A histidine on an exposed loop was the landmark of this site on the target, a cupin from Bacteroidota. Beside it ran strands bearing small and aliphatic side chains, with a lysine among them. The binder was a nanobody, and all structures and binding outcomes described here were computed rather than measured.

Target sequence: MEVLSLLENITYAENHPAAQVLINNAYSKEIRIAFREGQEMKAHKAPYPIVIEIVEGCIDFGVEAQRYLLPKGSLITLEGNIVHDLKATADSIIRLSLYKADQIERVQQVAKGN

Starting nanobody: QVQLQESGGGLVQPGGSLRLSCAASGFTIDNYAMSWVRQAPGEGREWVSDIFVVLNGKYYADSVKGRFTIARDNVKNTLYLLMDSLKSDDTAVYYCARSTVITEDLSLFDYWGQGTQVTVSS

Computed backbone of the complex, before any changes:
Amino acid sequence: MEVLSLLENITYAENHPAAQVLINNAYSKEIRIAFREGQEMKAHKAPYPIVIEIVEGCIDFGVEAQRYLLPKGSLITLEGNIVHDLKATADSIIRLSLYKADQIERVQQVAKGN
Amino acid sequence: QVQLQESGGGLVQPGGSLRLSCAASGFTIDNYAMSWVRQAPGEGREWVSDIFVVLNGKYYADSVKGRFTIARDNVKNTLYLLMDSLKSDDTAVYYCARSTVITEDLSLFDYWGQGTQVTVSS
């Protein structure tokens, strides 16, 4: 068992958002991303399904040519490989949950008689 | 035992290209921020580029933007720096470094390689 805080020991970067893997297990990664106002993560995609929680601040979120203003407490989910971007309209902390296919591959290896 | 080993440095003419490699062992790079940092003769260390491997987030110092490309091979557990359009000002020892946080703050880097020399001269 490990207890971590999204709101303690936060590092900010000067020229881009600062990201840190807080939890990494066989099934998921939990990543904290810290933004100063005006910082952005330009259009990108993850190979896995994700959930993004706005823990502090406010994010202008872009997906499929639409913009969503996401204040503190907002959740958004995307399937894998969907292009999105984030722009902080205030100093912000987000939690990004990545759901890995790793558990499926590991189970398949065991089932094959390993 | 965490280890980082750079290679691929050498002597090159201005306008030339090099590819640096950083082989990592004792950990998997996909869980970390991986960085290139350089130190020119008589100068302090300068952050060059980093990648937050899990999100494929790539960031560059203004001095190298558009000329350098950071990349990785998760199967080989290896970080790369592709350097194009090299200038004499790029002459430095290039270090590979690891952090749990993607940042320009060198004090947060917990492991460093030994460095590989890049020399750009005519």

Residues are numbered sequentially along each chain, not by an antibody scheme. At the start, the nanobody's CDR1 met target Asn24 and Lys29, its CDR2 covered the nonpolar surface around Val21 and Ile31, and its CDR3 lay along the stretch from Thr11 to Gln20. Both CDR2 and CDR3 touched the target's loop histidine, His16. Each candidate was compared with the parent sequence, meaning the best design up to that point.

## Candidate 1: Y59D

The Y59D change was predicted to hurt binding. In the parent sequence, Tyr59 of CDR2 rested against target His16, whereas the aspartate variant could not be placed reliably on the target. A short, charged side chain probably could not replace the broad surface of an aromatic ring.

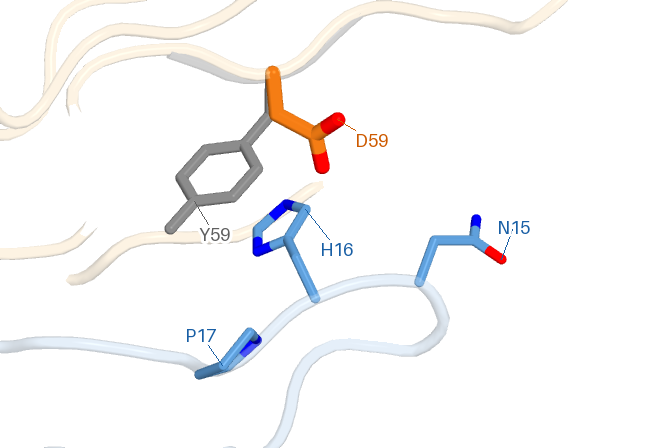
Y59D is overlaid on the parent's pose, with the old side chain in gray, the new one in orange, and target Asn15, His16 and Pro17 in blue. These views use one predicted model apiece and draw its polar contacts as dashes; only those that persist from model to model count as bonds in the text.

## Candidate 2: D30L

With D30L in the binder, predicted affinity for the target fell. Asp30 of CDR1 had only grazed target Lys29, yet with leucine there the complex became uncertain. Opposite charges attract even without close contact, so the aspartate may have contributed more than its light touch suggested.

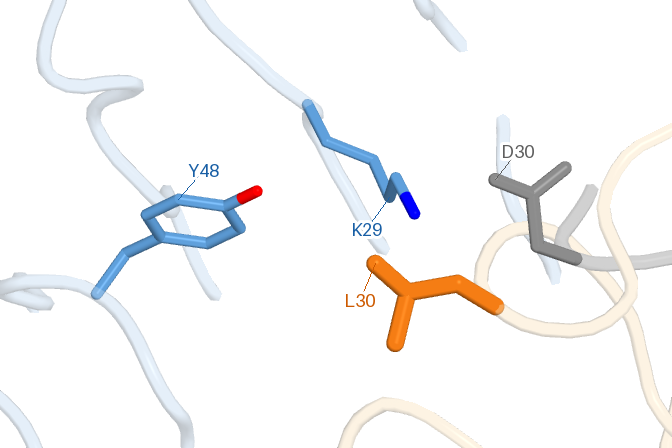
D30L is shown near target Lys29 and Tyr48.

## Candidate 3: V101N

V101N was expected to weaken binding. Val101 of CDR3 had nestled among target Thr11, Ala18 and Gln20, and no dependable binding mode emerged with asparagine. An amide gives up water when it is buried, and it may have found no hydrogen bonds here to repay that cost.

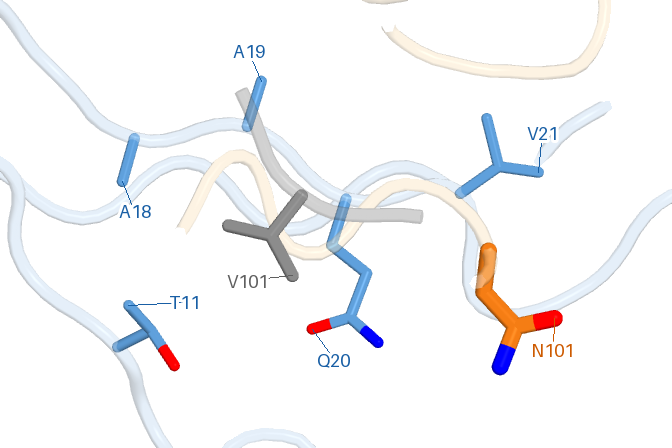
V101N is overlaid on the parent's pose beside target Thr11, Ala18 and Gln20.

## Candidate 4: N31P

Incorporating N31P reduced the modelled affinity. Asn31 of CDR1 had formed hydrogen bonds to target Asn24 and Lys29, while the proline variant had no well-defined position. Proline lacks a polar side chain and restricts the backbone, and either property could have been responsible.

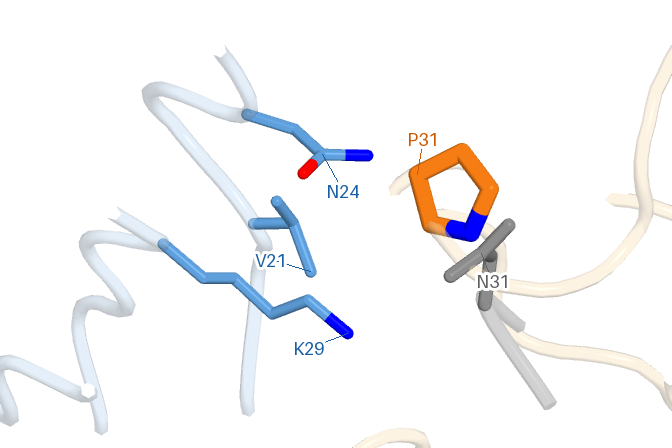
N31P is shown with target Val21, Asn24 and Lys29.

## Candidate 5: I102P

I102P seemed to leave predicted affinity about where it was. Ile102 of CDR3 had lain against target His16, Ala18 and Ala19, with a backbone hydrogen bond to Ala19. Proline still touched the alanines but lost that bond and the histidine contact.

Elsewhere, binder Asp50 gained a hydrogen bond to target His16, and binder Val101 reached Ala19. Against that, binder Glu104 lost its bond to the backbone of target Glu14 and sat near that residue's like charge, while binder Phe52 and Leu108 lost some packing. The gains and losses may have cancelled, and the change was not kept.

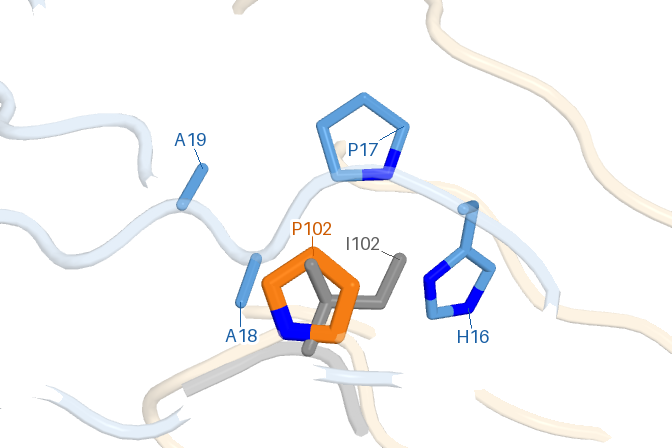
I102P is shown along target His16, Pro17, Ala18 and Ala19.

## Candidate 6: T103Y

The T103Y change hurt binding in the prediction. Thr103 of CDR3 had lightly brushed target Thr11, Tyr12, Ala13 and His16, and the tyrosine variant gave no trustworthy complex. The space beside this target loop was perhaps too tight for a large ring.

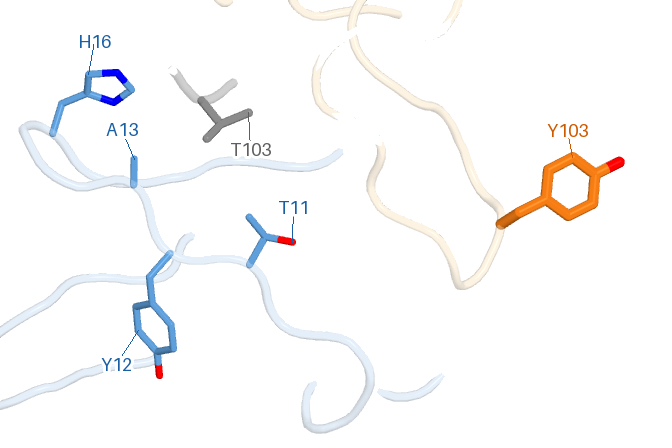
T103Y is overlaid on the parent's pose near target Thr11, Tyr12, Ala13 and His16.

## Candidate 7: V101Q

When V101Q was put into the binder, computed affinity dropped. Valine's fit against target Thr11, Ala18 and Gln20 gave way to an uncertain placement. Glutamine reaches farther than asparagine but also fared poorly, suggesting that extra length did not make an amide suitable at this CDR3 position.

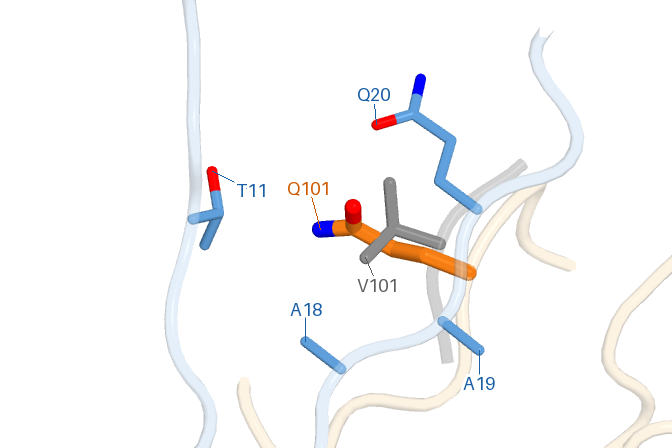
V101Q is shown with target Thr11, Ala18, Ala19 and Gln20.

## Candidate 8: Y59K

Y59K was expected to make binding weaker. Without the CDR2 tyrosine against target His16, the nanobody's position was unresolved. Both a negative and a positive replacement had now lost ground, which pointed to the missing ring more than to the sign of the charge.

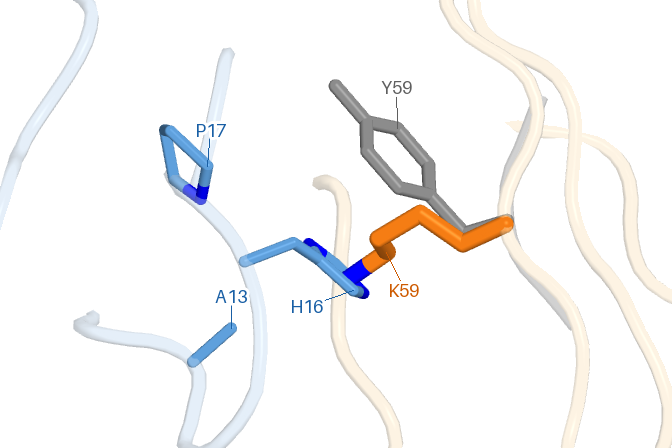
Y59K is overlaid on the parent's pose beside target Ala13, His16 and Pro17.

## Candidate 9: L55Y

Introducing L55Y lowered predicted affinity. Leu55 of CDR2 had made hydrophobic contact with target Ile31 and Leu96, and no convincing arrangement appeared with tyrosine. Its longer, flat side chain and polar tip probably matched this aliphatic patch less well.

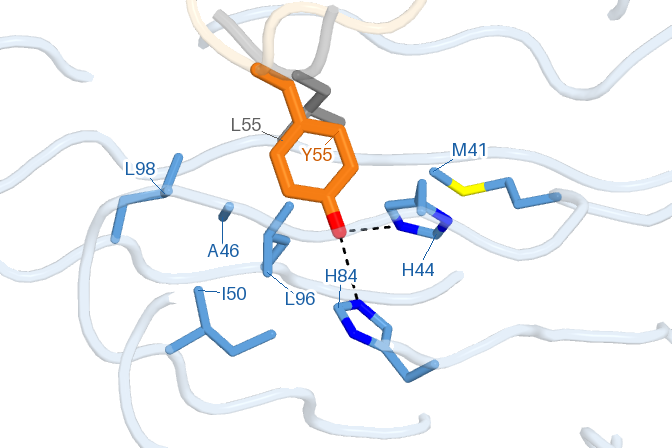
L55Y is shown among target residues including Met41, His44, Leu96 and Leu98.

## Candidate 10: D50T

D50T appeared to leave modelled affinity lower. Asp50 of CDR2 had been just within reach of target His16, and the threonine variant's contacts could not be established. The hydrogen bond seen between these residues in the I102P candidate hinted at a role for the carboxylate that threonine could not fill.

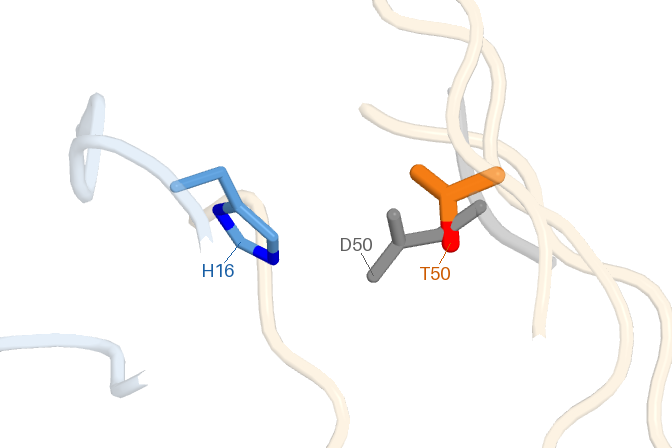
D50T is shown next to target His16.

## Candidate 11: V101H

The V101H change was computed to hurt binding. With histidine in place of the CDR3 valine that met target Thr11, Ala18 and Gln20, the interface was poorly defined. Asparagine, glutamine and histidine are all more polar than valine and lack its branch next to the backbone, so this spot seemed to prefer a compact, nonpolar shape.

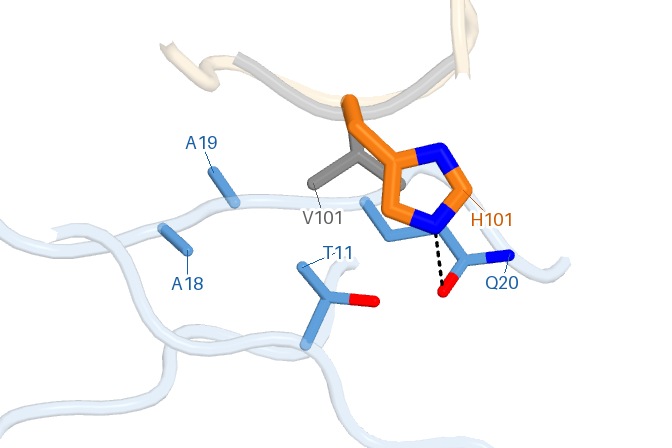
V101H is shown beside target Thr11, Ala18, Ala19 and Gln20.

## Candidate 12: Y59N

Once Y59N was in the binder, expected affinity fell. The CDR2 ring that leaned on target His16 was again gone, and again no reliable complex resulted. Because asparagine is neutral, this strengthened the inference that the lost aromatic surface was the common problem at this position.

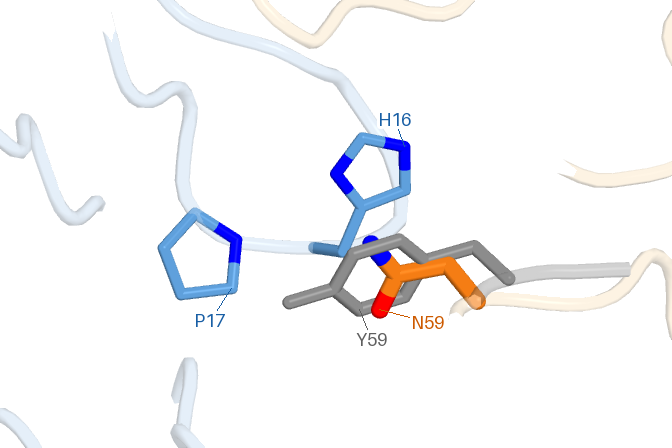
Y59N is shown with target His16 and Pro17.

## Candidate 13: L55Q

L55Q was predicted to weaken binding. The CDR2 leucine had sat against target Ile31 and Leu96, whereas the glutamine variant's placement was doubtful. Glutamine is close to leucine in size, so polarity, which tyrosine also introduced, was a plausible cause. The starting nanobody remained the parent sequence.

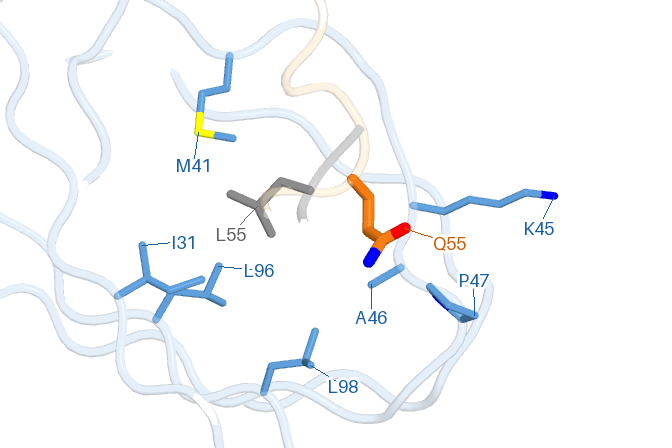
L55Q is shown among target residues including Ile31, Ala46, Leu96 and Leu98.

## Candidate 14: L108Q

Incorporating L108Q greatly boosted predicted affinity. Leu108 of CDR3 had rested on target Thr11, and glutamine preserved that contact while adding a hydrogen bond to the same residue. Threonine offers both a methyl and a hydroxyl, so a partner able to pack and hydrogen-bond probably suited it better.

Binder Thr100 also settled against target Gln20, and binder Asn31 exchanged its hydrogen bond to target Asn24 for simple packing. L108Q was carried forward into the parent sequence.

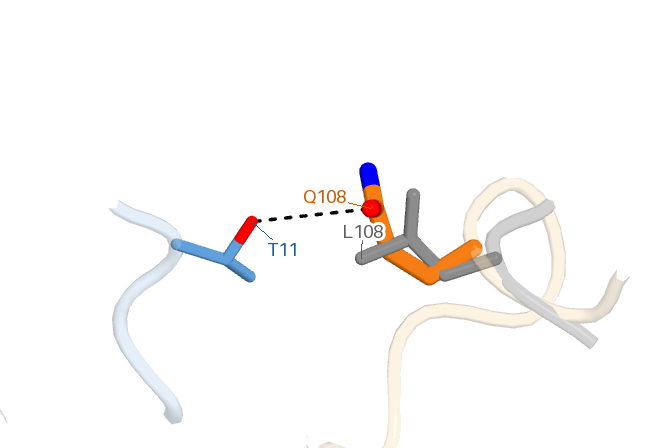
L108Q is shown beside target Thr11.

## Candidate 15: V54D

V54D seemed to leave computed affinity far lower than that of the new parent sequence. Val54 of CDR2 had pressed against target Lys29. An aspartate might look like a natural partner for lysine, but the variant had no credible bound position. Valine was probably using the lysine's hydrocarbon stem, where a carboxylate would be costly to bury.

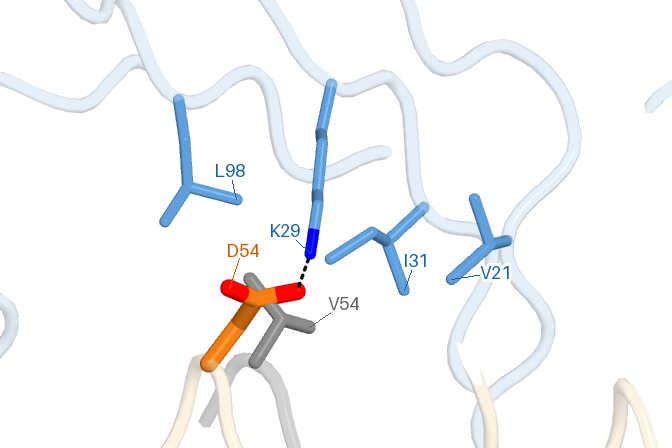
V54D is shown with target Val21, Lys29, Ile31 and Leu98.

## Candidate 16: F52Y

The F52Y change was predicted to hurt binding severely. Phe52 of CDR2 had covered target Ala19, Gln20, Val21 and Ile31, and adding a hydroxyl was enough to leave the complex in doubt. This largely nonpolar surface may have offered that group neither room nor a partner.

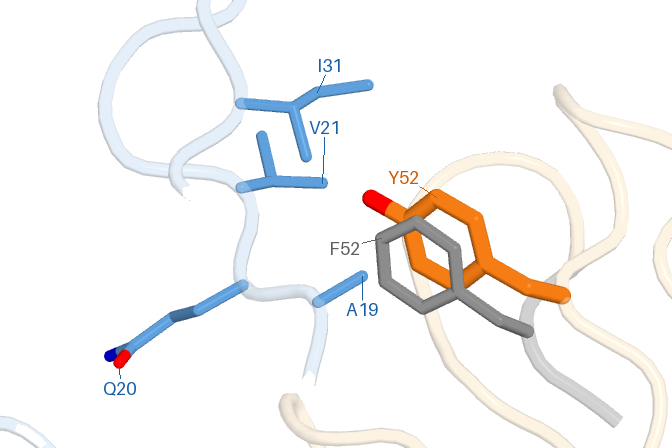
F52Y is shown against target Ala19, Gln20, Val21 and Ile31.

## Candidate 17: I102A

When I102A went into the binder, predicted affinity rose sharply. Alanine gave up the CDR3 isoleucine's packing against target His16, Ala18 and Ala19 but, unlike proline, retained the backbone hydrogen bond to Ala19. Binder Asp50 gained a hydrogen bond to target His16 and binder Tyr59 reached Pro17, although binder Asn31 eased away from Asn24.

The Asp50 bond had appeared with proline too, so trimming the isoleucine may have relieved crowding around the histidine, with alanine doing so at no cost to the backbone pairing. I102A joined L108Q in the parent sequence.

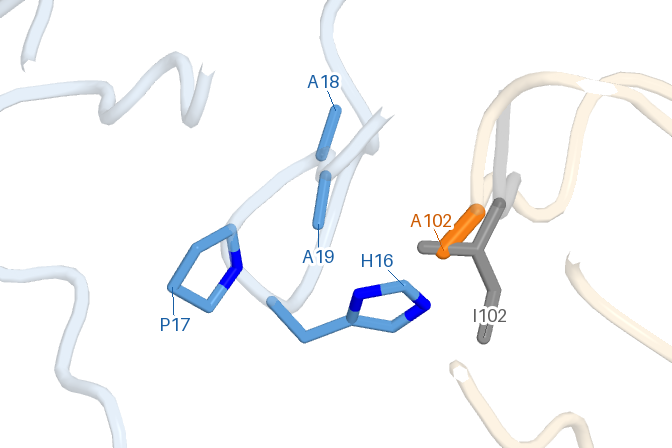
I102A is shown along target His16, Pro17, Ala18 and Ala19.

## Candidate 18: G57V

G57V was expected to improve binding. Gly57 of CDR2 had made no lasting contact, whereas valine reached target Met41 and His44, and binder Tyr59 gained a hydrogen bond to the backbone of target Glu40.

There were costs in CDR3. Thr103 lost contact with target Thr11 and a bond to the Tyr12 backbone, while Glu104 lost a bond to the backbone of target Asn15 and came near the negative charge of Glu14. The wider CDR2 contact apparently outweighed these losses, and the change was kept.

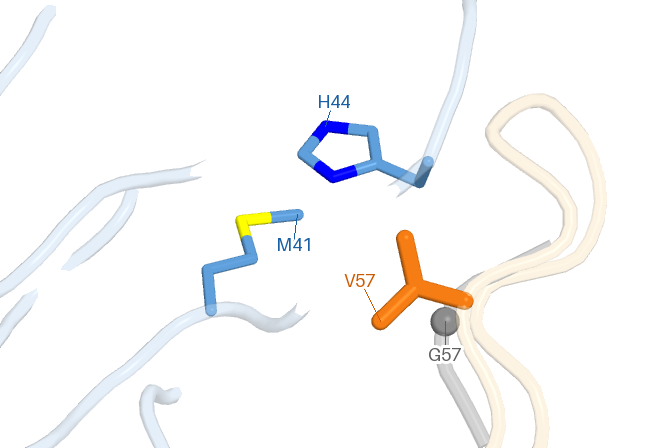
G57V is shown with target Met41 and His44.

## The resulting design

The best design overall was G57V+I102A+L108Q, which was predicted to bind far better than the starting nanobody and had a confidently modelled interface.

Final nanobody: QVQLQESGGGLVQPGGSLRLSCAASGFTIDNYAMSWVRQAPGEGREWVSDIFVVLNVKYYADSVKGRFTIARDNVKNTLYLLMDSLKSDDTAVYYCARSTVATEDLSQFDYWGQGTQVTVSS

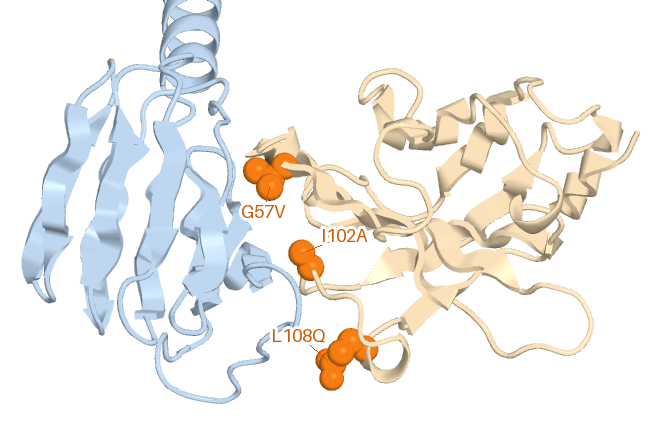
The whole final complex is shown with the target in pale blue, the binder in pale orange, and the side chains of G57V+I102A+L108Q as orange spheres.

## What this target wanted from a binder

The predictions favored a closely fitted, nonpolar core. Binder Phe52 lay over target Ala19, Val21 and Ile31, with Val54 against Lys29, Leu55 against Ile31 and Ala46, and Val101 among Thr11, Ala18 and Gln20. A valine at binder position 57 extended this surface to target Met41 and His44.

Around target His16, they favored an aromatic ring at binder position 59, a hydrogen-bonding aspartate at 50, and a small residue at 102 that preserved the backbone bond to target Ala19. Framework Trp47 also touched the histidine. Polar side chains suited the edges: in the final complex, binder Asp30 formed a salt bridge and Asn31 a hydrogen bond with target Lys29. Glutamine was preferred to leucine at binder position 108, beside target Thr11, although only its packing contact persisted in the final model.

The changes to avoid, according to the predictions, were added polarity or charge at binder positions 52, 54, 55 and 101, loss of the ring at 59, a bulky ring at 103, and removal of the carboxylates at 30 and 50 or the amide at 31.